Sequence changes in a nanobody designed against a Sphingomonas RelE/ParE family toxin

The target is a RelE/ParE family toxin from a type II toxin-antitoxin system of Sphingomonas. The site is a mostly helical surface in its N-terminal half, where hydrophobic side chains lie among polar and acidic ones. All structures and outcomes here are computed rather than measured, with the effect of each mutation deduced from the predicted complex.

Target sequence: MAIVSWSIAASVELQAIIDFIDLSDSPAADRLGRRLAAAARSLDTFPNRGCEIAPGIRQLSVVYPYLIRYRVAGDRFEILSVRHGARDEDG

Starting nanobody, 114 residues: QVQLQESGGGLVQAGGSLRLSCAASGSFSSRSAMGWYRQAPGKQREFVAISYIVQDYYAGSVKGRFTISRDNAKNTVYLQMNSLEPEDTAVYYCNVRRAGQDYWGQGTQVTVSA

Residues are numbered sequentially along each chain, without an antibody numbering scheme. Initially, the binder's Arg31 in CDR1 forms salt bridges with target Asp22 and Asp30. CDR2 lies along the target from Trp6 to Ile18, and CDR3 reaches its Asp22 and Leu23. Each step mutates the running best, which at first is the starting design.

Step 1 introduces S32D in CDR1. Provided it is present, the binder's hold is predicted to tighten, and the mutation is carried forward. Ser32 only grazes target Gln15, whereas Asp32 sits near the like-charged target Asp22. Binder Ala99 gains a backbone hydrogen bond to target Asp19, but other contacts go, including the salt bridge from binder Arg98. These changes do not readily explain the gain.

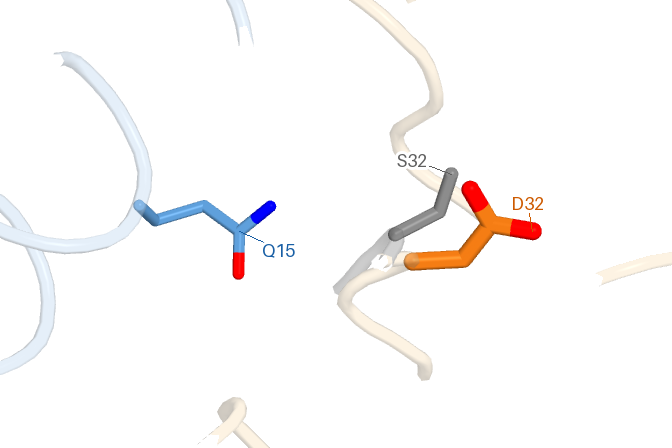
S32D beside target Gln15, with the old side chain gray, the new one orange and the target blue. Here and below, any dashes link polar atoms that lie close in one sampled model; only those that persist from model to model count as bonds in the text.

Step 2 combines S30G, R31P, Q55K and G100L. Engineered into the running best, they greatly loosen predicted binding and are dropped. The variant cannot be placed reliably, so its contacts are unknown. Proline cannot reproduce the salt bridges from binder Arg31 to target Asp22 and Asp30, which may contribute, although no mutation is isolated.

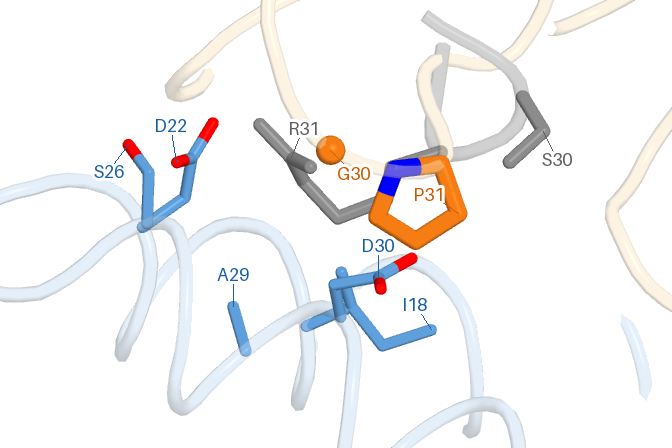
R31P and S30G with target Ile18, Asp22 and Asp30.

Step 3 makes V54I in CDR2. With it in place, the modelled binder appears to fall far short of the running best. Val54 rests against target Trp6, Leu14 and Ala37; isoleucine keeps these partners and adds Ser11. However, binder Gln55 stops packing against Trp6, and binder Ala99 loses its hydrogen bond. The extra carbon may crowd a snug hydrophobic site, though the contacts hardly account for so large a loss.

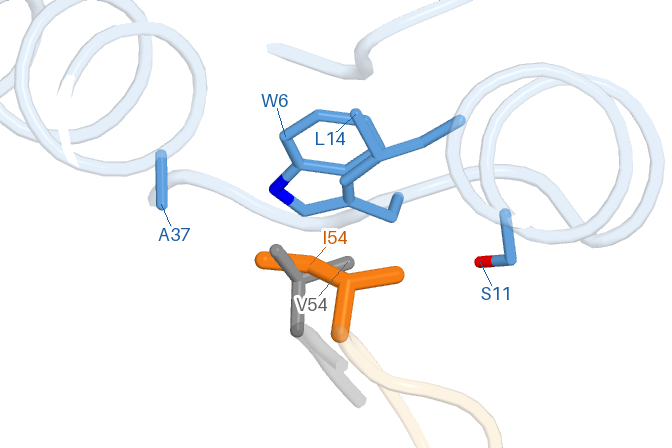
V54I among target Trp6, Ser11, Leu14 and Ala37.

Step 4 brings R31Y, Y52W, Y57G and R98Y. Should they be adopted, the target is expected to be held far more weakly. No dependable arrangement of the complex emerges. Among several possible causes, glycine removes the ring and hydroxyl of binder Tyr57, a residue that hydrogen bonds to target Ser11 and to the backbone of target Trp6 and Ser7.

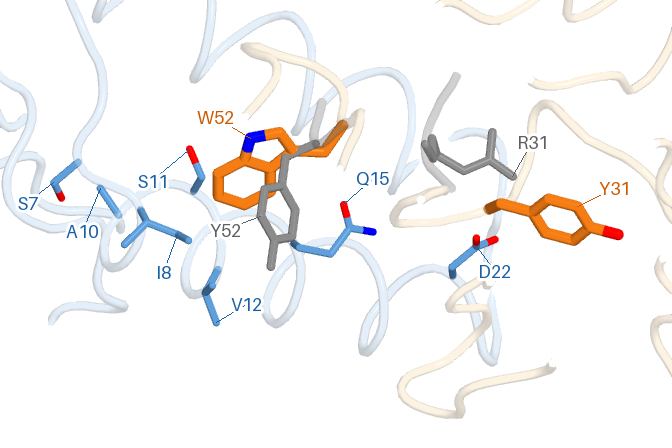
R31Y and Y52W laid onto the earlier design's pose, near target Ser11, Val12, Gln15 and Asp22.

Step 5 tests G100N in CDR3. Provided asparagine occupies this position, the hold is predicted to loosen, so glycine stays. Gly100 makes a backbone hydrogen bond to target Asp19, while Asn100 finds no lasting partner. The polar side chain seems to cost that bond and offer nothing in exchange.

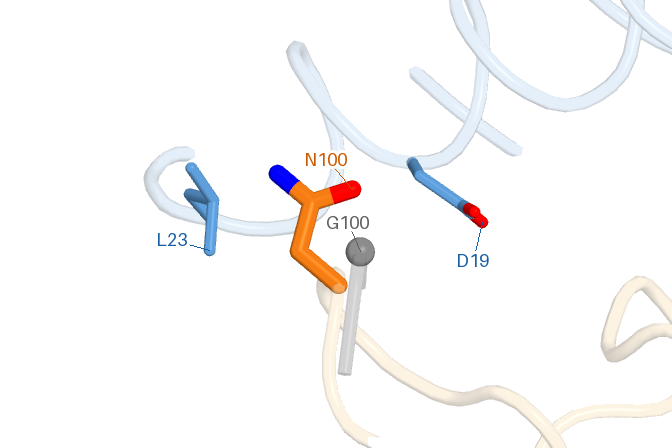
G100N with target Asp19 and Leu23.

Step 6 tries G100L. Built into the running best, it leaves computed binding about the same and is not retained. Leucine lies against target Asp19 and Leu23 but lacks the backbone hydrogen bond that glycine makes. The added packing plausibly just offsets the missing bond.

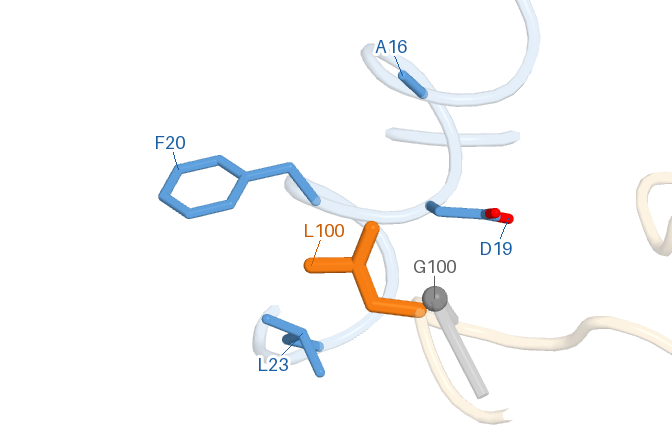
G100L with target Ala16, Asp19, Phe20 and Leu23.

Step 7 makes V54A. With alanine in place, the binder is predicted to underperform the running best by a wide margin, and its position on the target becomes uncertain. A lone methyl group probably cannot fill the space that valine occupies between target Trp6, Leu14 and Ala37.

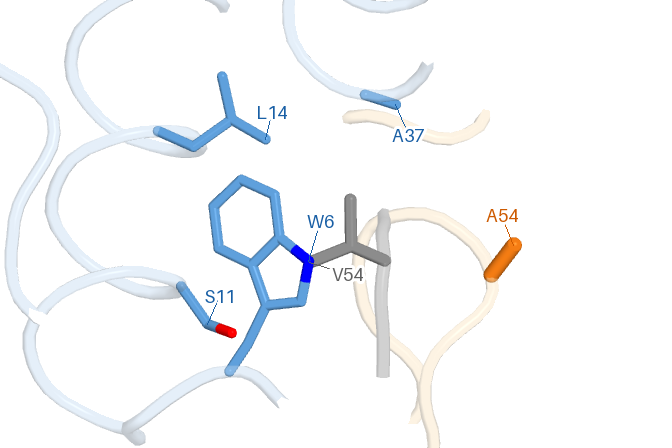
V54A laid onto the earlier design's pose, with target Trp6, Leu14 and Ala37.

Step 8 combines V54F, Y57M, R97Y and G100Y. Should this set be adopted, the predicted grip will be much weaker. The model yields no trustworthy complex. The mutations alter two well-packed CDR2 residues and remove the charge that pairs binder Arg97 with target Asp19, so the result says little about any one of them.

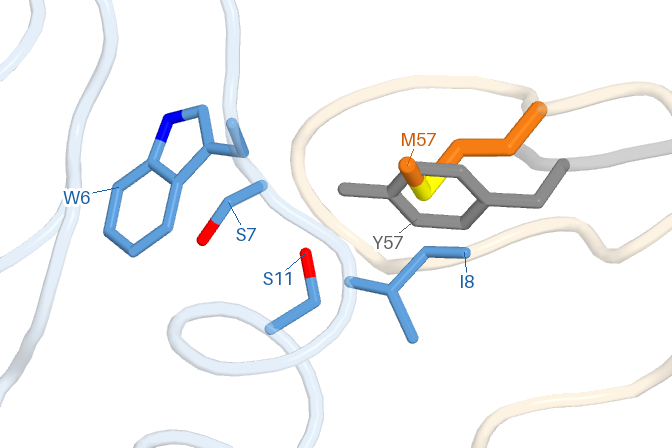
Y57M with target Trp6, Ser7, Ile8 and Ser11.

Step 9 introduces V54H. Provided it is present, the modelled hold loosens, and valine is kept. The binder adopts a different pose, in which His54 merely brushes target Asp90. A larger, polar ring presumably suits the hydrophobic site around target Trp6 and Leu14 poorly. Together with isoleucine and alanine, it suggests a site selective for both size and chemistry.

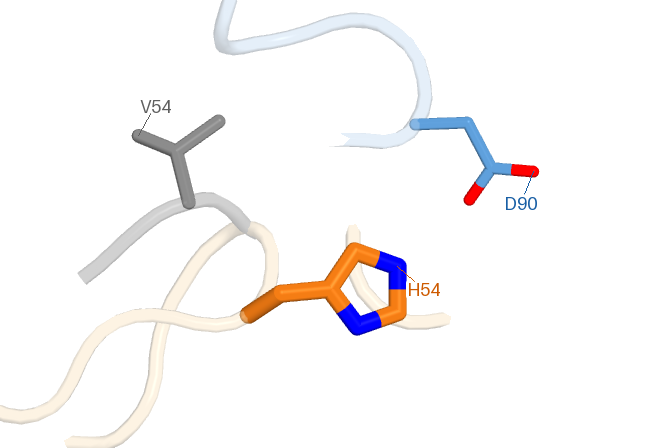
V54H near target Asp90, with the old binder laid onto the new pose.

Step 10 makes G100F. Engineered into the running best, it greatly tightens predicted binding and is carried forward. Phenylalanine packs against target Ala16, Asp19, Phe20 and Leu23 while preserving the backbone hydrogen bond to Asp19. CDR2 packing also shifts somewhat. Where leucine trades the bond for packing, the aromatic ring provides both and covers more of the helix, which likely explains its advantage.

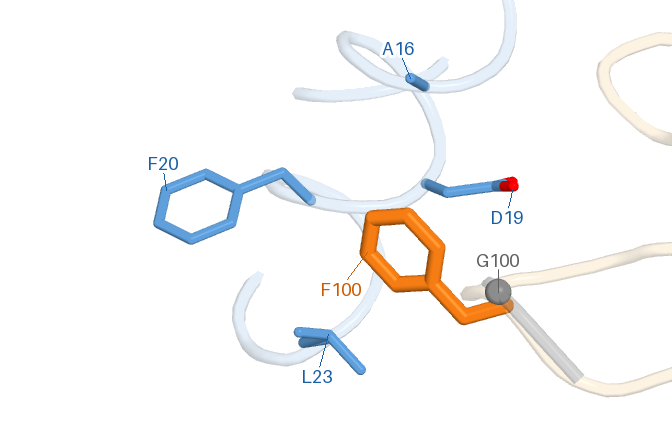
G100F with target Ala16, Asp19, Phe20 and Leu23.

Step 11 combines S29F, R31T, D32A and R98K. With these in place, the binder appears to roughly match the running best in predicted binding, and they are set aside. Thr31 hydrogen bonds to target Asp22 in place of arginine's salt bridge, while Lys98 forms its own salt bridge to that residue. Phe29 and Ala32 make little or no contact. The interactions seem redistributed without net gain.

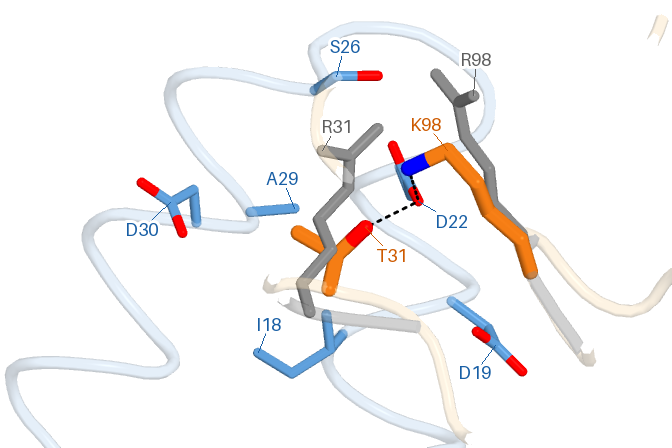
R31T and R98K with target Ile18, Asp19, Asp22 and Asp30.

Step 12 takes R98K alone. Should it be adopted, the target is predicted to be held more weakly, so the running best stands. Arg98 only skims target Asp19 and Asp22, whereas lysine forms a salt bridge with Asp22, and packing increases elsewhere. The contacts do not explain the loss, a reminder that a new salt bridge need not improve a design.

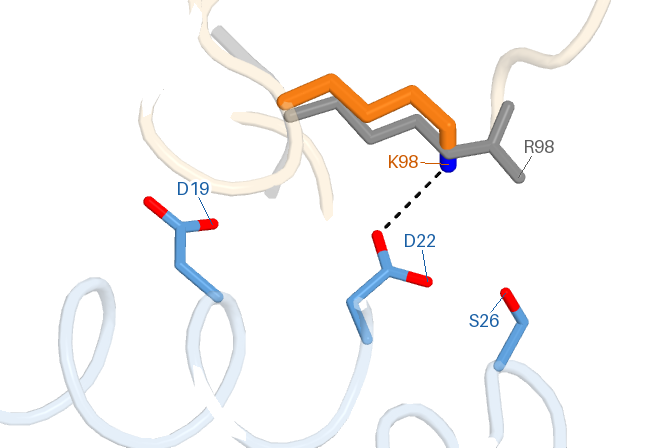
R98K with target Asp19, Asp22 and Ser26.

Step 13 joins S30H, R31H, Q55G and R98K. Provided all four are present, the hold is expected to tighten, and the variant becomes the running best. His31 replaces arginine's salt bridge with hydrogen bonds to target Asp22 and Asp30 and packs against target Ile18 and Ala29, while Lys98 pairs with Asp22. His30 and Gly55 make no persistent contact, so Gln55's bond to the target Trp6 backbone is dispensable here. Lysine may fare better once binder Arg31 no longer competes for the same aspartate, but the credit belongs to the set.

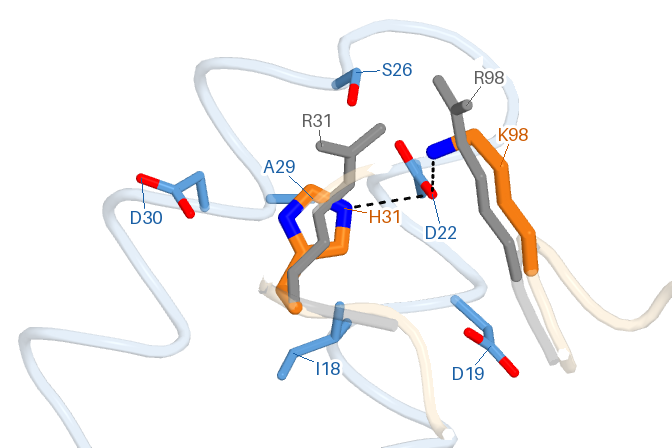
R31H and R98K with target Ile18, Asp22, Ala29 and Asp30.

Step 14 makes F100L. Introduced into the running best, it loosens computed binding and is dropped. Leucine still touches target Asp19 and Leu23 but gives up Ala16 and Phe20, and binder positions 99 and 100 both lose their backbone hydrogen bonds to Asp19. This supports the inference that the broad ring fits this patch better.

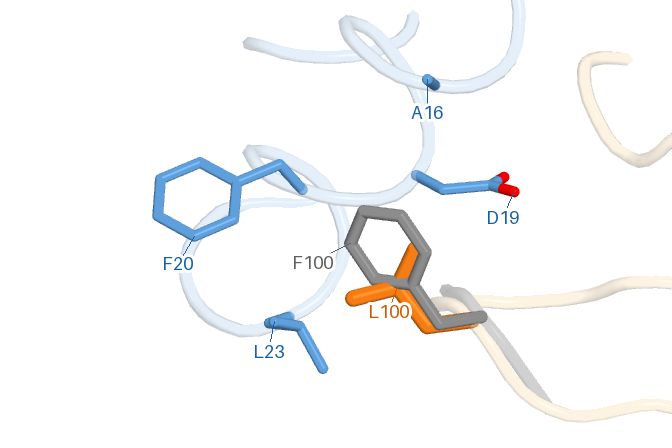
F100L with target Ala16, Asp19, Phe20 and Leu23.

Step 15 combines H30G, H31P, K98R and F100L. With them in place, the modelled binder trails the running best by a long way. Pro31 still contacts target Ile18 and Asp30 but makes none of histidine's hydrogen bonds, Arg98 lacks the salt bridge to target Asp22, and Leu100 covers less of the helix. F100L is already unfavorable alone, and the other losses probably compound it.

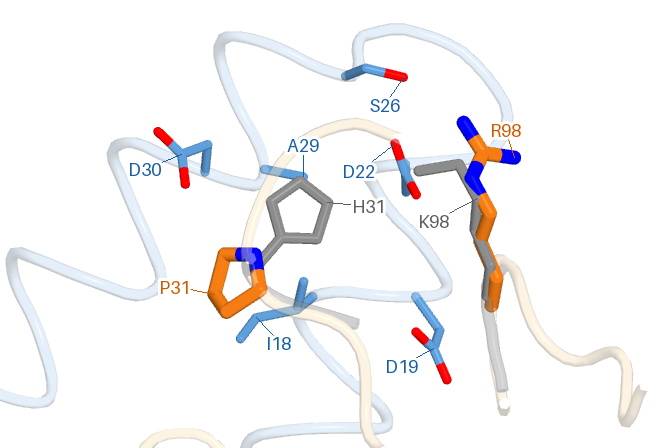
H31P and K98R with target Ile18, Asp19, Asp22 and Asp30.

Step 16 brings S29N, D32T, Y57H and K98L. Should they be adopted, the target is predicted to be held far more loosely, and none is kept. His57 retains contact with target Ile8 and Ser11 but misses tyrosine's bonds to the target backbone at Trp6 and Ser7. Asn29 loses serine's hydrogen bond to target Ser26, and target Asp22 loses its bonds to binder positions 31 and 98. Any of these may contribute.

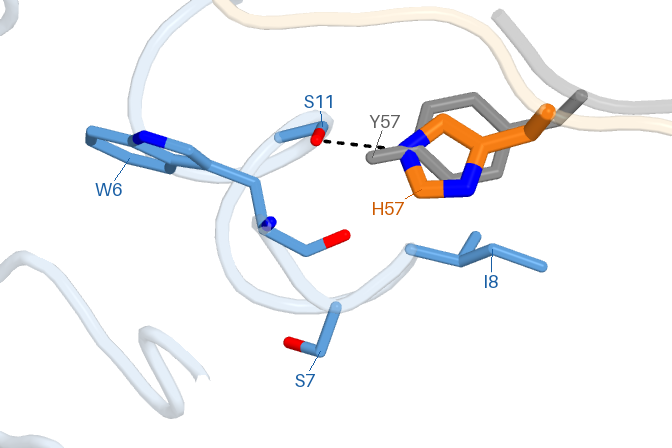
Y57H with target Trp6, Ser7, Ile8 and Ser11.

Step 17 tests F100H. Provided histidine is present, the predicted hold slackens, and phenylalanine stays. His100 contacts target Ala16 and Asp19 and hydrogen bonds to the backbone of target Phe20, but loses the packing against Phe20 and Leu23 and the backbone bond to Asp19. A smaller, more polar ring seems a poorer match for this largely hydrophobic patch.

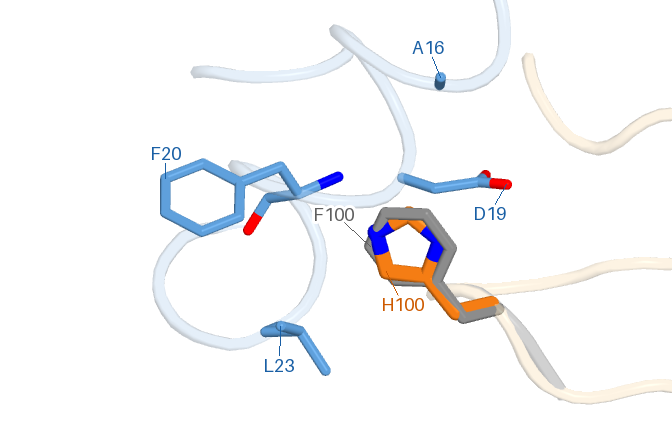
F100H with target Ala16, Asp19, Phe20 and Leu23.

Step 18 makes R97D in CDR3. Engineered into the running best, it weakens modelled binding and is not retained. Arg97 forms a salt bridge with target Asp19, whereas aspartate puts a negative charge beside it, probably turning attraction into repulsion.

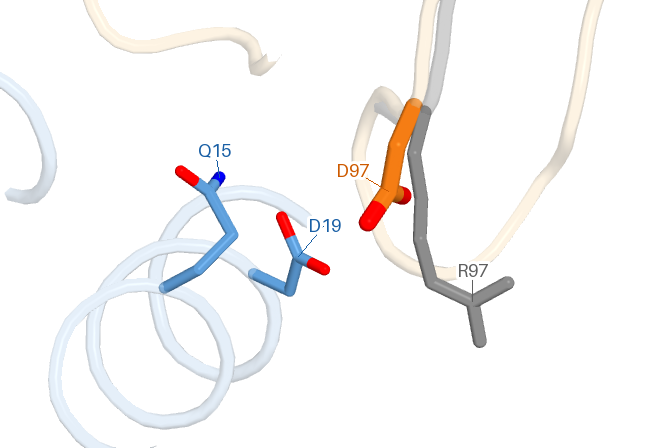
R97D with target Gln15 and Asp19.

The best design overall is that of step 13, which is predicted to bind far better than the start. It carries S30H, R31H, S32D, Q55G, R98K and G100F.

Final sequence: QVQLQESGGGLVQAGGSLRLSCAASGSFSHHDAMGWYRQAPGKQREFVAISYIVGDYYAGSVKGRFTISRDNAKNTVYLQMNSLEPEDTAVYYCNVRKAFQDYWGQGTQVTVSA

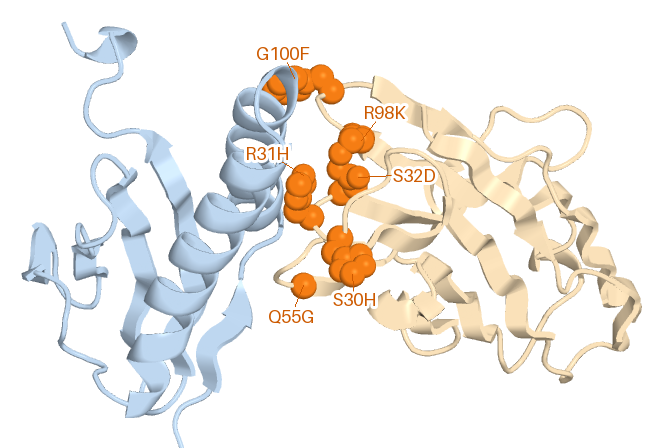
The final complex, with the target pale blue, the binder pale orange and side chains that differ from the start as orange spheres.

For this target, the predictions favor two well-fitted hydrophobic contacts with polar ones around them. Binder position 54 prefers valine against target Trp6, Leu14 and Ala37, and position 100 prefers phenylalanine across target Ala16, Phe20 and Leu23. Binder Arg97 supplies a positive charge for target Asp19. The favored design also uses its Tyr57 to bond to the target backbone, and its His31 and Lys98 to engage target Asp22, although support for these comes only from combined mutations, and lysine introduced alone is unfavorable. Binder Asp32 is preferred for reasons the contacts leave unclear. The predictions argue against shrinking or enlarging Val54, placing asparagine or histidine at 100 or an acid at 97, and using combinations that put proline at 31 or remove Tyr57.